Engineer: The target is the recombinase RecA from Capnocytophaga: MSFTTQQRKELTALKGIGDVFVTRLEQMGLDSVDKLAEASVDFILSAGAAITKSTCYKNSPQARKAAEEAIYWATEKLKKENVT

The starting antibody Fv is: VH: QVQLVESGGGVVRPGRSLRLSCAASGFDFDHYSMNWVRQAPGKGLEWVAYIYESGDWTYYRDSVKGRFTISRDDSKNTLYLQMNSLRTEDTAVYYCAREERLSNSRDVFTHGMYVWGLGTTVTVSS VL: DIVMTQSPLSLSVTPGEPASISCRSSQSLLLVRGLSYLDWYLQKPGHSPQLLIYLASNRLSGVPDRFSGSGSGTEYTLKISRVEAEDVGVYYCMQDRRYPITFGQGTKLEIK

Structure prediction before any mutation:
């Protein structure tokens, strides 16, 4: 499963989130609004570090901020819209 | 430091329009969803409208749909409420409020409205 | 729409005594991770509302520890262990689980 075209467009419009980051979310199994909303920042950073083979990634303020924005987006989608 | 200041309230007759502004300072305005909340004299709090941080989503209470428009200008750090076809039941103090985000290493989730303006008064009377 | 019902609507308390305010929702306020999207606000006379408790039970930084929130699903309670003069005002519960966002009617707290 993967994010819809519209969902991907919405995510990449957020500050600090590009196509590479959204692809990374899908690679770590966070490929739907429901799954992303349930994720922790620590999981995203750890899984992202593994995928990028970069120990610096999990300490990156930019990566933390992007993870926080993505989780917030997903929570607001579930909270305000019936997303399945 | 973190501050919201409303303006644009006034006394108008029914059927007229007003535009409220909410000037934001001390934080990254474009990272926050925003609300308008009103309070009629001697009454409780009533949510009016919401705008998502990107501006892509807006929601309205049913009684103002089609008459009010919430918008934001991130280059000016300003939230707006365009109020058309005003009615006497729209008489209230109007607050802007920032939707807060709780962020920690385990979870990111929204919580209530921590930052509020002082309000601007709208009176609609004939 | 989710209807929020507060009880009591008015409360008169002797300083130093406890107070308890209940809030019921017409639908569950649960969403992700079993979190309840219910907040408590205080509006002191002549002031803007101020957030006290978010997500049912989390006290905002700077709010005295005599305030506590509890409940889940459709039933919530705000407790003040020892009421002080500065606690006077109107208390509102609010849900932001679904739009429209809705408030309870308010509970006016007064000192006897």
């Amino acid at each position: 499963m993967s994010f819809t075209t519209q969902q991907r467009k919405e995510l990449t419009a957020l500050k600090g989130i590009g196509d590479v980051f959204v692809t990374r979310l899908e690679q770590m199994g966070l490929d739907s609004v429901d799954k992303l909303a349930e994720a922790s920042v620590d999981f995203i950073l750890s899984a992202g570090a593994a995928i990028t083979k970069s120990t610096c990634y999990k300490n990156s303020p930019q990566a933390r901020k992007a993870a926080e924005e993505a989780i917030y987006w997903a929570t607001e989608k579930l909270k305000k819209e019936n997303v399945t | 430091q973190v501050q919201l200041v409303e303006s644009g309230g006034g006394v108008v007759r029914p059927g007229r329009s007003l535009r409220l502004s909410c000037a934001a300072s001390g934080f990254d305005f474009d990272h926050y969803s925003m609300n308008w909340v009103r309070q009629a004299p001697g009454k409780g709090l009533e949510w009016v409208a919401y705008i998502y941080e990107s501006g892509d989503w807006t929601y309205y209470r049913d009684s103002v749909k089609g008459r009010f428009t919430i918008s934001r200008d991130d280059s000016k750090n300003t939230l707006y409420l365009q109020m058309n076809s005003l009615r006497t039941e729209d008489t209230a103090v109007y607050y802007c409020a920032r939707e807060e985000r709780l962020s920690n290493s385990r979870d990111v989730f929204t919580h209530g409205m921590y930052v509020w303006g002082l309000g601007t008064t709208v009176t609609v009377s004939s | 729409d989710i209807v929020m019902t507060q009880s009591p609507l008015s409360l008169s308390v002797t300083p130093g005594e406890p107070a308890s305010i209940s809030c019921r929702s017409s639908q569950s306020l649960l969403l992700v991770r079993g979190l309840s999207y219910l907040d408590w606000y205080l509006q002191k006379p002549g002031h803007s509302p101020q957030l006290l408790i978010y997500l049912a039970s989390n006290r905002l930084s700077g709010v005295p520890d005599r305030f506590s929130g509890s409940g889940s699903g459709t039933e919530y309670t705000l407790k003040i262990s020892r009421v002080e003069a500065e606690d006077v005002g109107v208390y509102y519960c609010m849900q932001d689980r679904r739009y429209p966002i809705t408030f309870g009617q308010g509970t006016k707290l007064e000192i006897k």

Analyst: Every structure and binding outcome here comes from computation, and none from measurement.

Engineer: Numbering sequentially along each chain, the first candidate is VL Arg33Ile. The arginine hydrogen-bonds to the backbone of target Glu38 and Ala39. What happens?

Analyst: It is predicted to bind more weakly, so the start remains our reference, the best design so far. Isoleucine rests against target Glu38, but the hydrogen bonds disappear, and that packing probably fails to replace them.

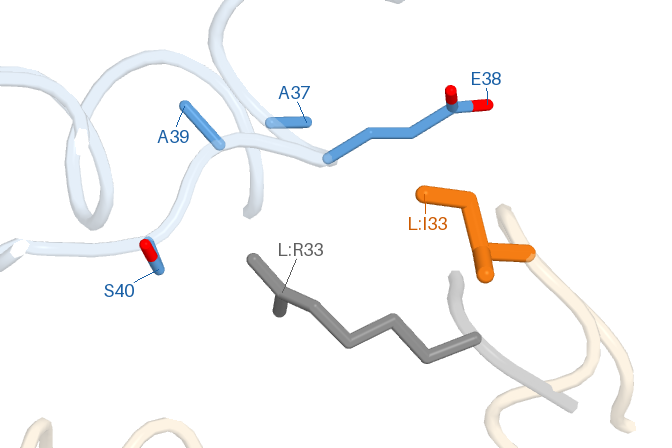
VL Arg33Ile near target Glu38 and Ala39, with the old side chain gray, the new one orange and target residues blue. Each close-up shows one of several predicted models, with close polar atoms joined by dashes; the text counts only contacts that most of the models share.

Engineer: What about VH Tyr52Phe + Asp56Ser? The tyrosine lies against target Leu14, Tyr72 and Glu76, while the aspartate has no stable contact.

Analyst: That is a predicted gain, and it becomes the reference. Phenylalanine keeps those neighbors and adds target Trp73, and serine grazes target Glu10. VH Ser103 and Val108 also reach target Glu68 and Tyr72, respectively. A less polar ring may suit this largely hydrophobic patch, or removing an acid near target Glu10 may help. The pair doesn't separate these effects.

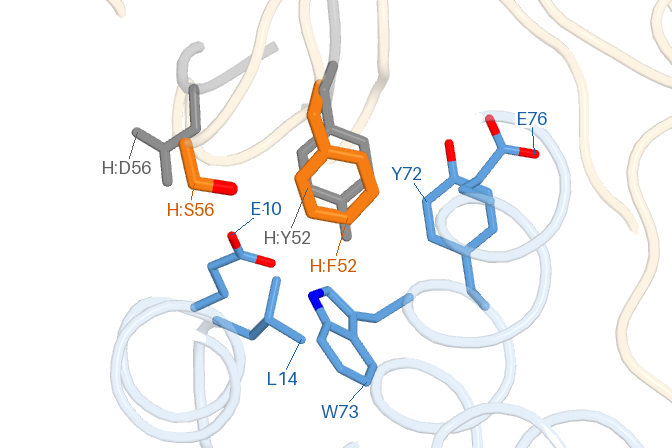
VH Tyr52Phe + Asp56Ser with target Glu10, Leu14, Tyr72, Trp73 and Glu76.

Engineer: Next is VL Arg33Val + Arg98Tyr. VL Arg33 now hydrogen-bonds to the backbone of target Ala37, and VL Arg98 brushes target Lys79, Glu81 and Asn82.

Analyst: It ranks about level, so the reference stays. Valine's backbone bonds to target Glu38, and tyrosine leans on target Asn82 and Val83. The new contacts may simply offset the old.

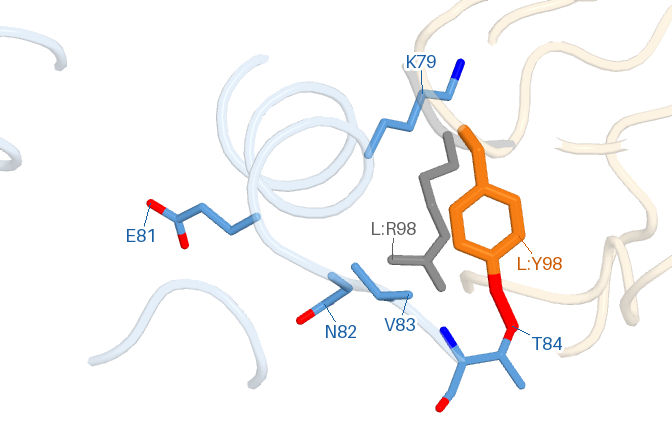
VL Arg98Tyr near target Lys79, Asn82 and Val83.

Engineer: And VH Tyr59Ala + VL Arg33Thr? The tyrosine sits against target Lys80, and the arginine has that bond to target Ala37.

Analyst: This is expected to be a weaker binder and is dropped. Neither replacement holds a contact, and VL Leu31 and Val32 lose target Leu78 and Ala37. Both new side chains may be too short, though their shares of the loss are unknown.

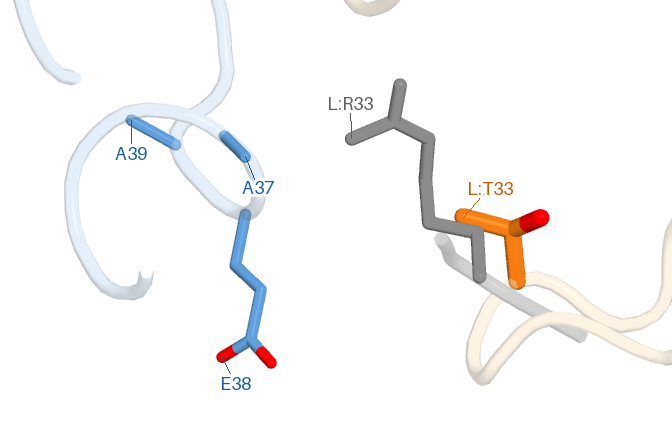
VL Arg33Thr beside target Ala37, Glu38 and Ala39.

Engineer: How does VH Phe52Trp + VL Leu31Ser fare? The phenylalanine sits among target Leu14, Tyr72, Trp73 and Glu76, and the leucine touches target Leu78.

Analyst: It ranks far lower than the reference. Tryptophan keeps the same neighbors, but serine loses contact, VL Val32 leaves target Ala37, and the salt bridge from VH Glu99 to target Lys79 breaks. The bigger ring might shift the interface, or the VL loop might need a hydrophobic anchor.

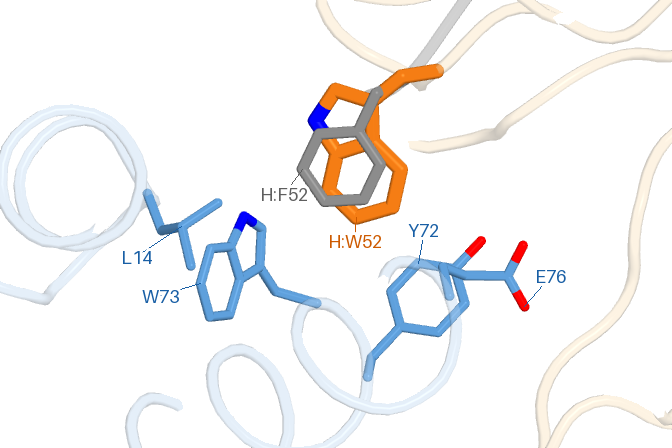
VH Phe52Trp among target Leu14, Tyr72, Trp73 and Glu76.

Engineer: Consider VH Ser33Thr + VL Tyr37Ser. The original serine hydrogen-bonds to target Tyr72, and VL Tyr37 lies against target Lys79.

Analyst: The predicted loss is large, and neither is kept. Threonine preserves the hydrogen bond, whereas VL Ser37 makes no lasting contact. The VH Glu99 salt bridge goes, as does packing by VL Leu31 and Val32. Losing the ring beside the lysine is a plausible cause, but threonine's extra methyl could contribute.

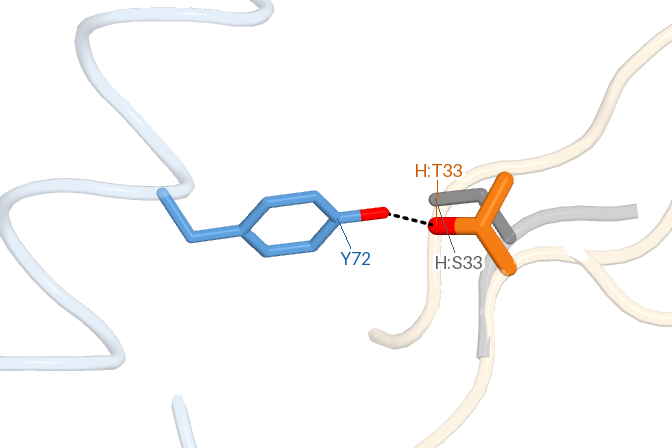
VH Ser33Thr next to target Tyr72.

Engineer: What does VL Arg98Gln do alone? That arginine only skims target Lys79, Glu81 and Asn82.

Analyst: Predicted binding is essentially unchanged, and the reference stands. Glutamine lightly touches target Lys79, Asn82 and Thr84, while VL Arg33 settles against target Glu38. The charge at VL 98 appears dispensable.

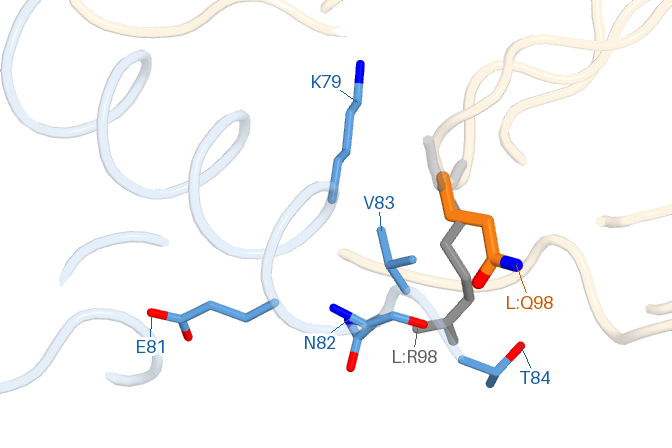
VL Arg98Gln with target Lys79, Glu81, Asn82 and Thr84.

Engineer: Then VH Trp57Met, where the tryptophan spans target Glu10, Trp73, Glu76 and Lys77?

Analyst: It is predicted to bind more tightly and becomes the reference. Methionine keeps all but target Glu10, which VH Ser56 now packs against, although VH Glu99 loses its salt bridge. A slimmer, flexible side chain may fit this stretch of helix more comfortably than a rigid indole.

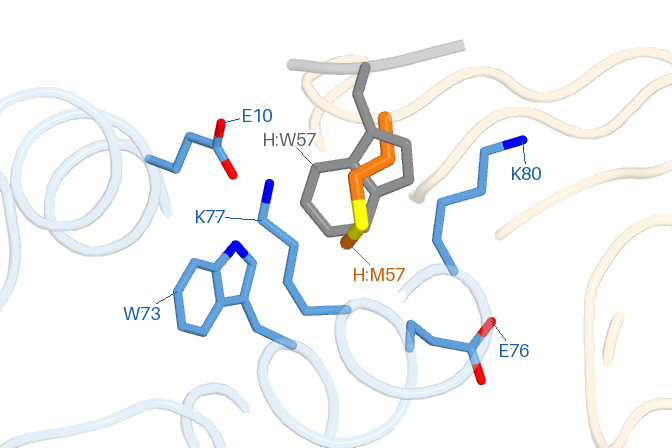
VH Trp57Met with target Glu10, Trp73, Glu76 and Lys77.

Engineer: Take VH Glu99Asp + VL Tyr37Phe. The glutamate hydrogen-bonds to target Tyr72 and sits near the similarly charged target Glu76. VL Tyr37 contacts target Lys79.

Analyst: It ranks about the same and isn't adopted. Aspartate loses the bond yet stays near the target acid, and VH Val108 loses its packing. Phenylalanine meets target Thr75 and Lys79, suggesting that the ring can serve without its hydroxyl.

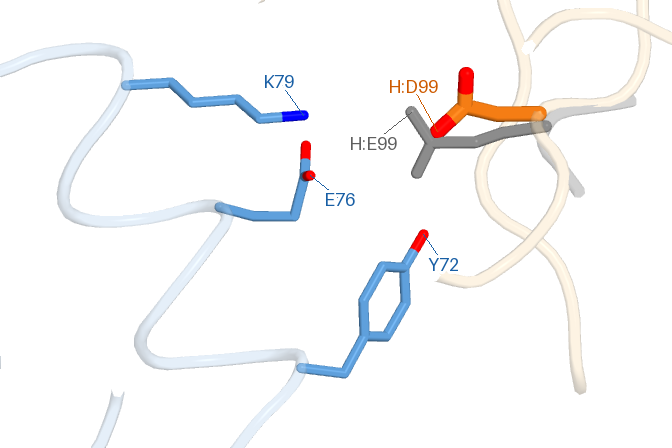
VH Glu99Asp near target Tyr72, Glu76 and Lys79.

Engineer: What of VH Glu99Gly + Thr110Gly? That changes the same glutamate, plus a threonine that touches target Tyr72 and hydrogen-bonds to target Lys79.

Analyst: No real change is predicted, so the reference holds. Neither glycine maintains a contact, and VH Ser103 leaves target Glu68. The lost contacts don't explain a tie, though relief of repulsion from target Glu76 might compensate.

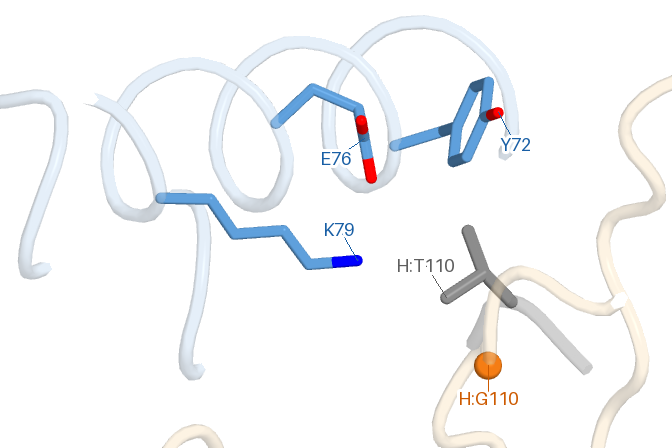
VH Thr110Gly near target Tyr72, Glu76 and Lys79.

Engineer: Now VH Glu53Tyr + VL Leu31Phe. The glutamate rests on target Tyr72, close to target Glu69, and the leucine contacts target Leu78 and Lys79.

Analyst: This candidate ranks higher and takes over as the reference. The new tyrosine packs against target Leu14, Glu69 and Tyr72, and hydrogen-bonds to that glutamate. Phenylalanine adds target Thr75 to leucine's contacts. Trading charge repulsion for a hydrogen bond and covering more of the helix could both help, but neither is isolated.

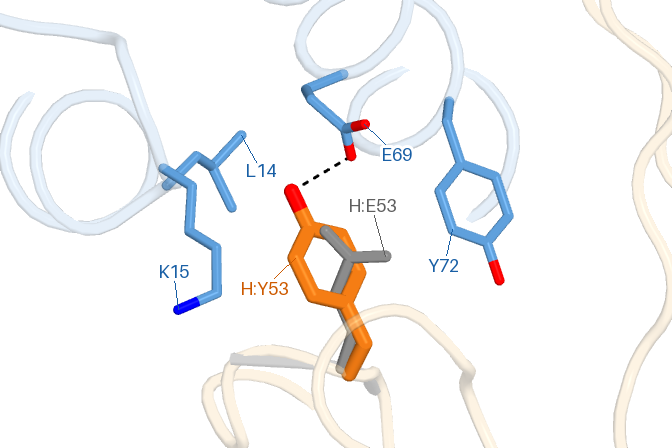
VH Glu53Tyr with target Leu14, Lys15, Glu69 and Tyr72.

Engineer: And VH Ser54Thr + His111Tyr? The serine just reaches target Leu14, and the histidine has no persistent target contact.

Analyst: It is expected to be a stronger binder, and both mutations enter the reference. Threonine nestles against target Ala13 and Leu14. VH Tyr53 gains packing on target Lys15 and a bond to its backbone, while VH Asp30 stops packing there. The added methyl may fill a gap, though VH Tyr111, still without a contact, could act indirectly.

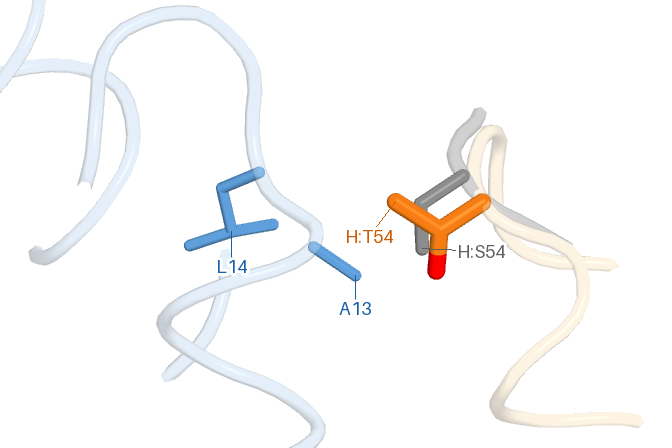
VH Ser54Thr beside target Ala13 and Leu14.

Engineer: How about VH Phe52Tyr + Tyr59Trp? The phenylalanine still contacts target Leu14, Tyr72, Trp73 and Glu76, and VH Tyr59 meets target Lys80.

Analyst: It is predicted to bind far more weakly and is set aside. Both replacements keep those contacts, and VH Tyr52 even bonds to the backbone of target Trp73. However, VH Tyr53 loses its bond to target Lys15, and VH Thr54 loses its packing. Accommodating the hydroxyl may displace the loop, though the bulkier tryptophan could also be responsible.

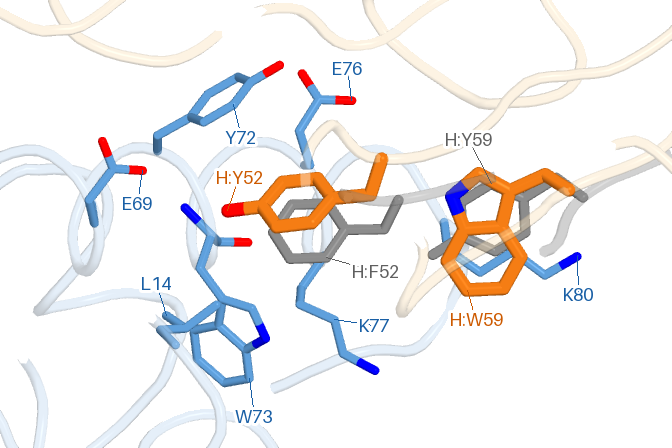
VH Phe52Tyr + Tyr59Trp with target Leu14, Tyr72, Trp73, Glu76 and Lys80.

Engineer: Next comes VH Ser33Phe + Tyr50Arg. The old residues hydrogen-bond to target Tyr72 and Glu76, respectively.

Analyst: A large predicted loss leaves the reference in place. Phenylalanine packs against target Tyr72 without the bond. Arginine forms a salt bridge with target Glu76 but approaches the positive target Lys79. Despite some new contacts elsewhere, VH Asp30 and His31 lose target Lys15, and VH Phe52 loses target Leu14. Added bulk or repulsion may push the binder off that target loop.

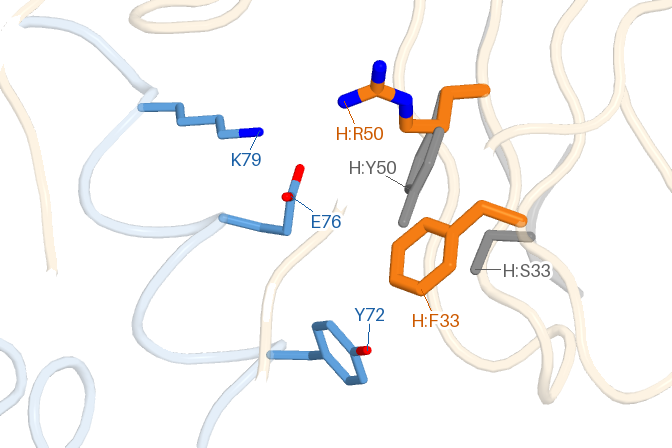
VH Ser33Phe + Tyr50Arg near target Tyr72, Glu76 and Lys79, with the old binder overlaid on the new pose.

Engineer: What happens with VH Phe109Ile? The phenylalanine has no stable target contact.

Analyst: It ranks alongside the reference and isn't carried forward. Isoleucine makes no lasting contact either. Elsewhere, VH Arg101 is no longer near the like charge of target Lys65, and VL Arg33 loses a bond to target Glu38. This position seems to contribute little directly.

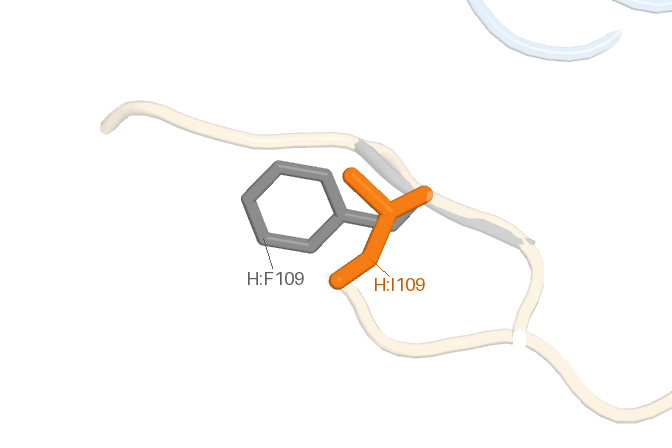
VH Phe109Ile, with no target residue close enough to draw.

Engineer: And VH Phe109Ile + VL Tyr37Phe, pairing that noncontacting position with the ring on target Lys79?

Analyst: Predicted binding again holds steady, and so does the reference. VL Phe37 only grazes the lysine. VL Phe31 trades target Lys79 for Ala37, VH Met57 gains target Trp73, and VH Thr54 loses target Ala13. These shifts appear to balance.

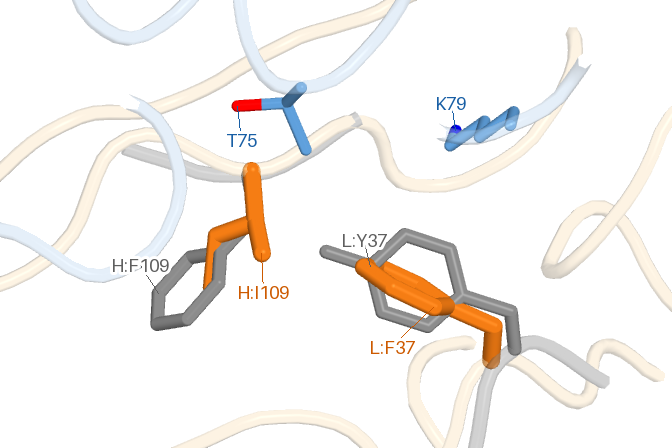
VH Phe109Ile + VL Tyr37Phe with target Thr75 and Lys79.

Engineer: What about VH Phe52Leu, replacing the ring among target Leu14, Tyr72, Trp73 and Glu76?

Analyst: It is expected to be a much weaker binder, so phenylalanine stays. Leucine retains only target Tyr72, and VH Tyr53, Thr54 and Ser56 each lose an interaction. Hydrophobicity alone seems insufficient, since the ring probably both fills the site and positions its loop.

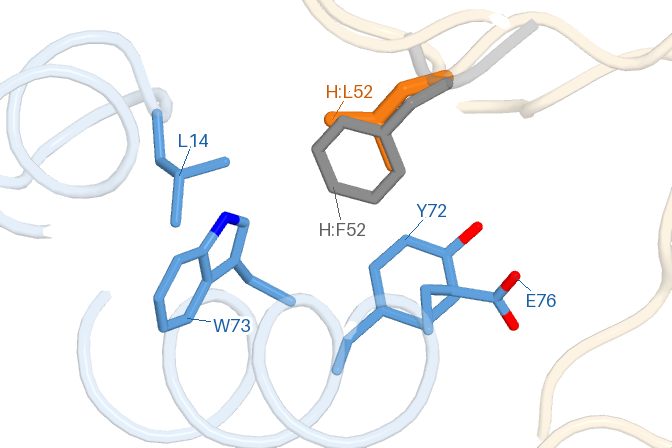
VH Phe52Leu among target Leu14, Tyr72, Trp73 and Glu76.

Engineer: Which design ranks highest overall?

Analyst: The one carrying VH Tyr52Phe + Glu53Tyr + Ser54Thr + Asp56Ser + Trp57Met + His111Tyr and VL Leu31Phe. It is predicted to bind far more tightly than the start, and its modelled interface is confident. Its sequence is: VH: QVQLVESGGGVVRPGRSLRLSCAASGFDFDHYSMNWVRQAPGKGLEWVAYIFYTGSMTYYRDSVKGRFTISRDDSKNTLYLQMNSLRTEDTAVYYCAREERLSNSRDVFTYGMYVWGLGTTVTVSS VL: DIVMTQSPLSLSVTPGEPASISCRSSQSLLFVRGLSYLDWYLQKPGHSPQLLIYLASNRLSGVPDRFSGSGSGTEYTLKISRVEAEDVGVYYCMQDRRYPITFGQGTKLEIK

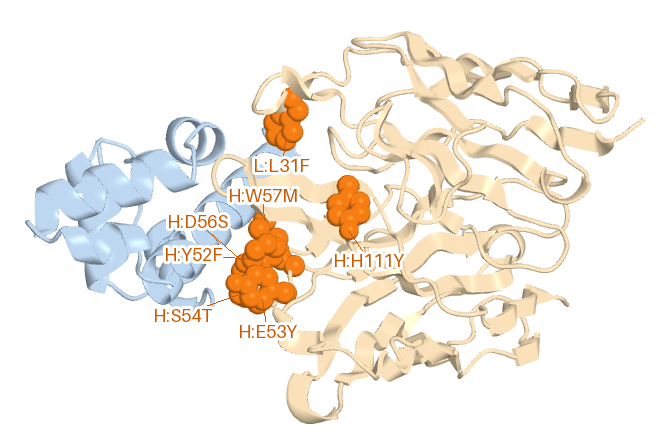
The whole final complex, with the target pale blue, the binder pale orange and side chains that differ from the start as orange spheres.

Engineer: So what does this target want from a binder?

Analyst: The predictions favor close packing on the target helix bearing Tyr72, Trp73, Glu76 and Lys79, and on the nearby target Leu14 and Lys15. The clearest preferences are phenylalanine at VH 52 and flexible methionine at VH 57. Paired mutations also support tyrosine at VH 53, threonine at VH 54, serine at VH 56 and aromatic rings at VL 31 and 37.

The favored design keeps hydrogen bonds from VH Ser33 and Tyr50 to target Tyr72 and Glu76, and from VL Arg33 to the target backbone. VH Asp30 and VL Asp96 pair with target Lys15 and Lys79, while VH Tyr59 covers target Lys80. VL 98 and VH 99, 109 and 110 appear more tolerant.

The predictions argue against leucine at VH 52 and isoleucine at VL 33. Less certainly, because those changes come in pairs, they disfavor acids at VH 53 and 56, larger rings at VH 52, phenylalanine at VH 33 with arginine at VH 50, and small side chains at VH 59, VL 31 or VL 37. An added hydrogen bond or salt bridge need not bring a predicted gain when neighboring contacts give way.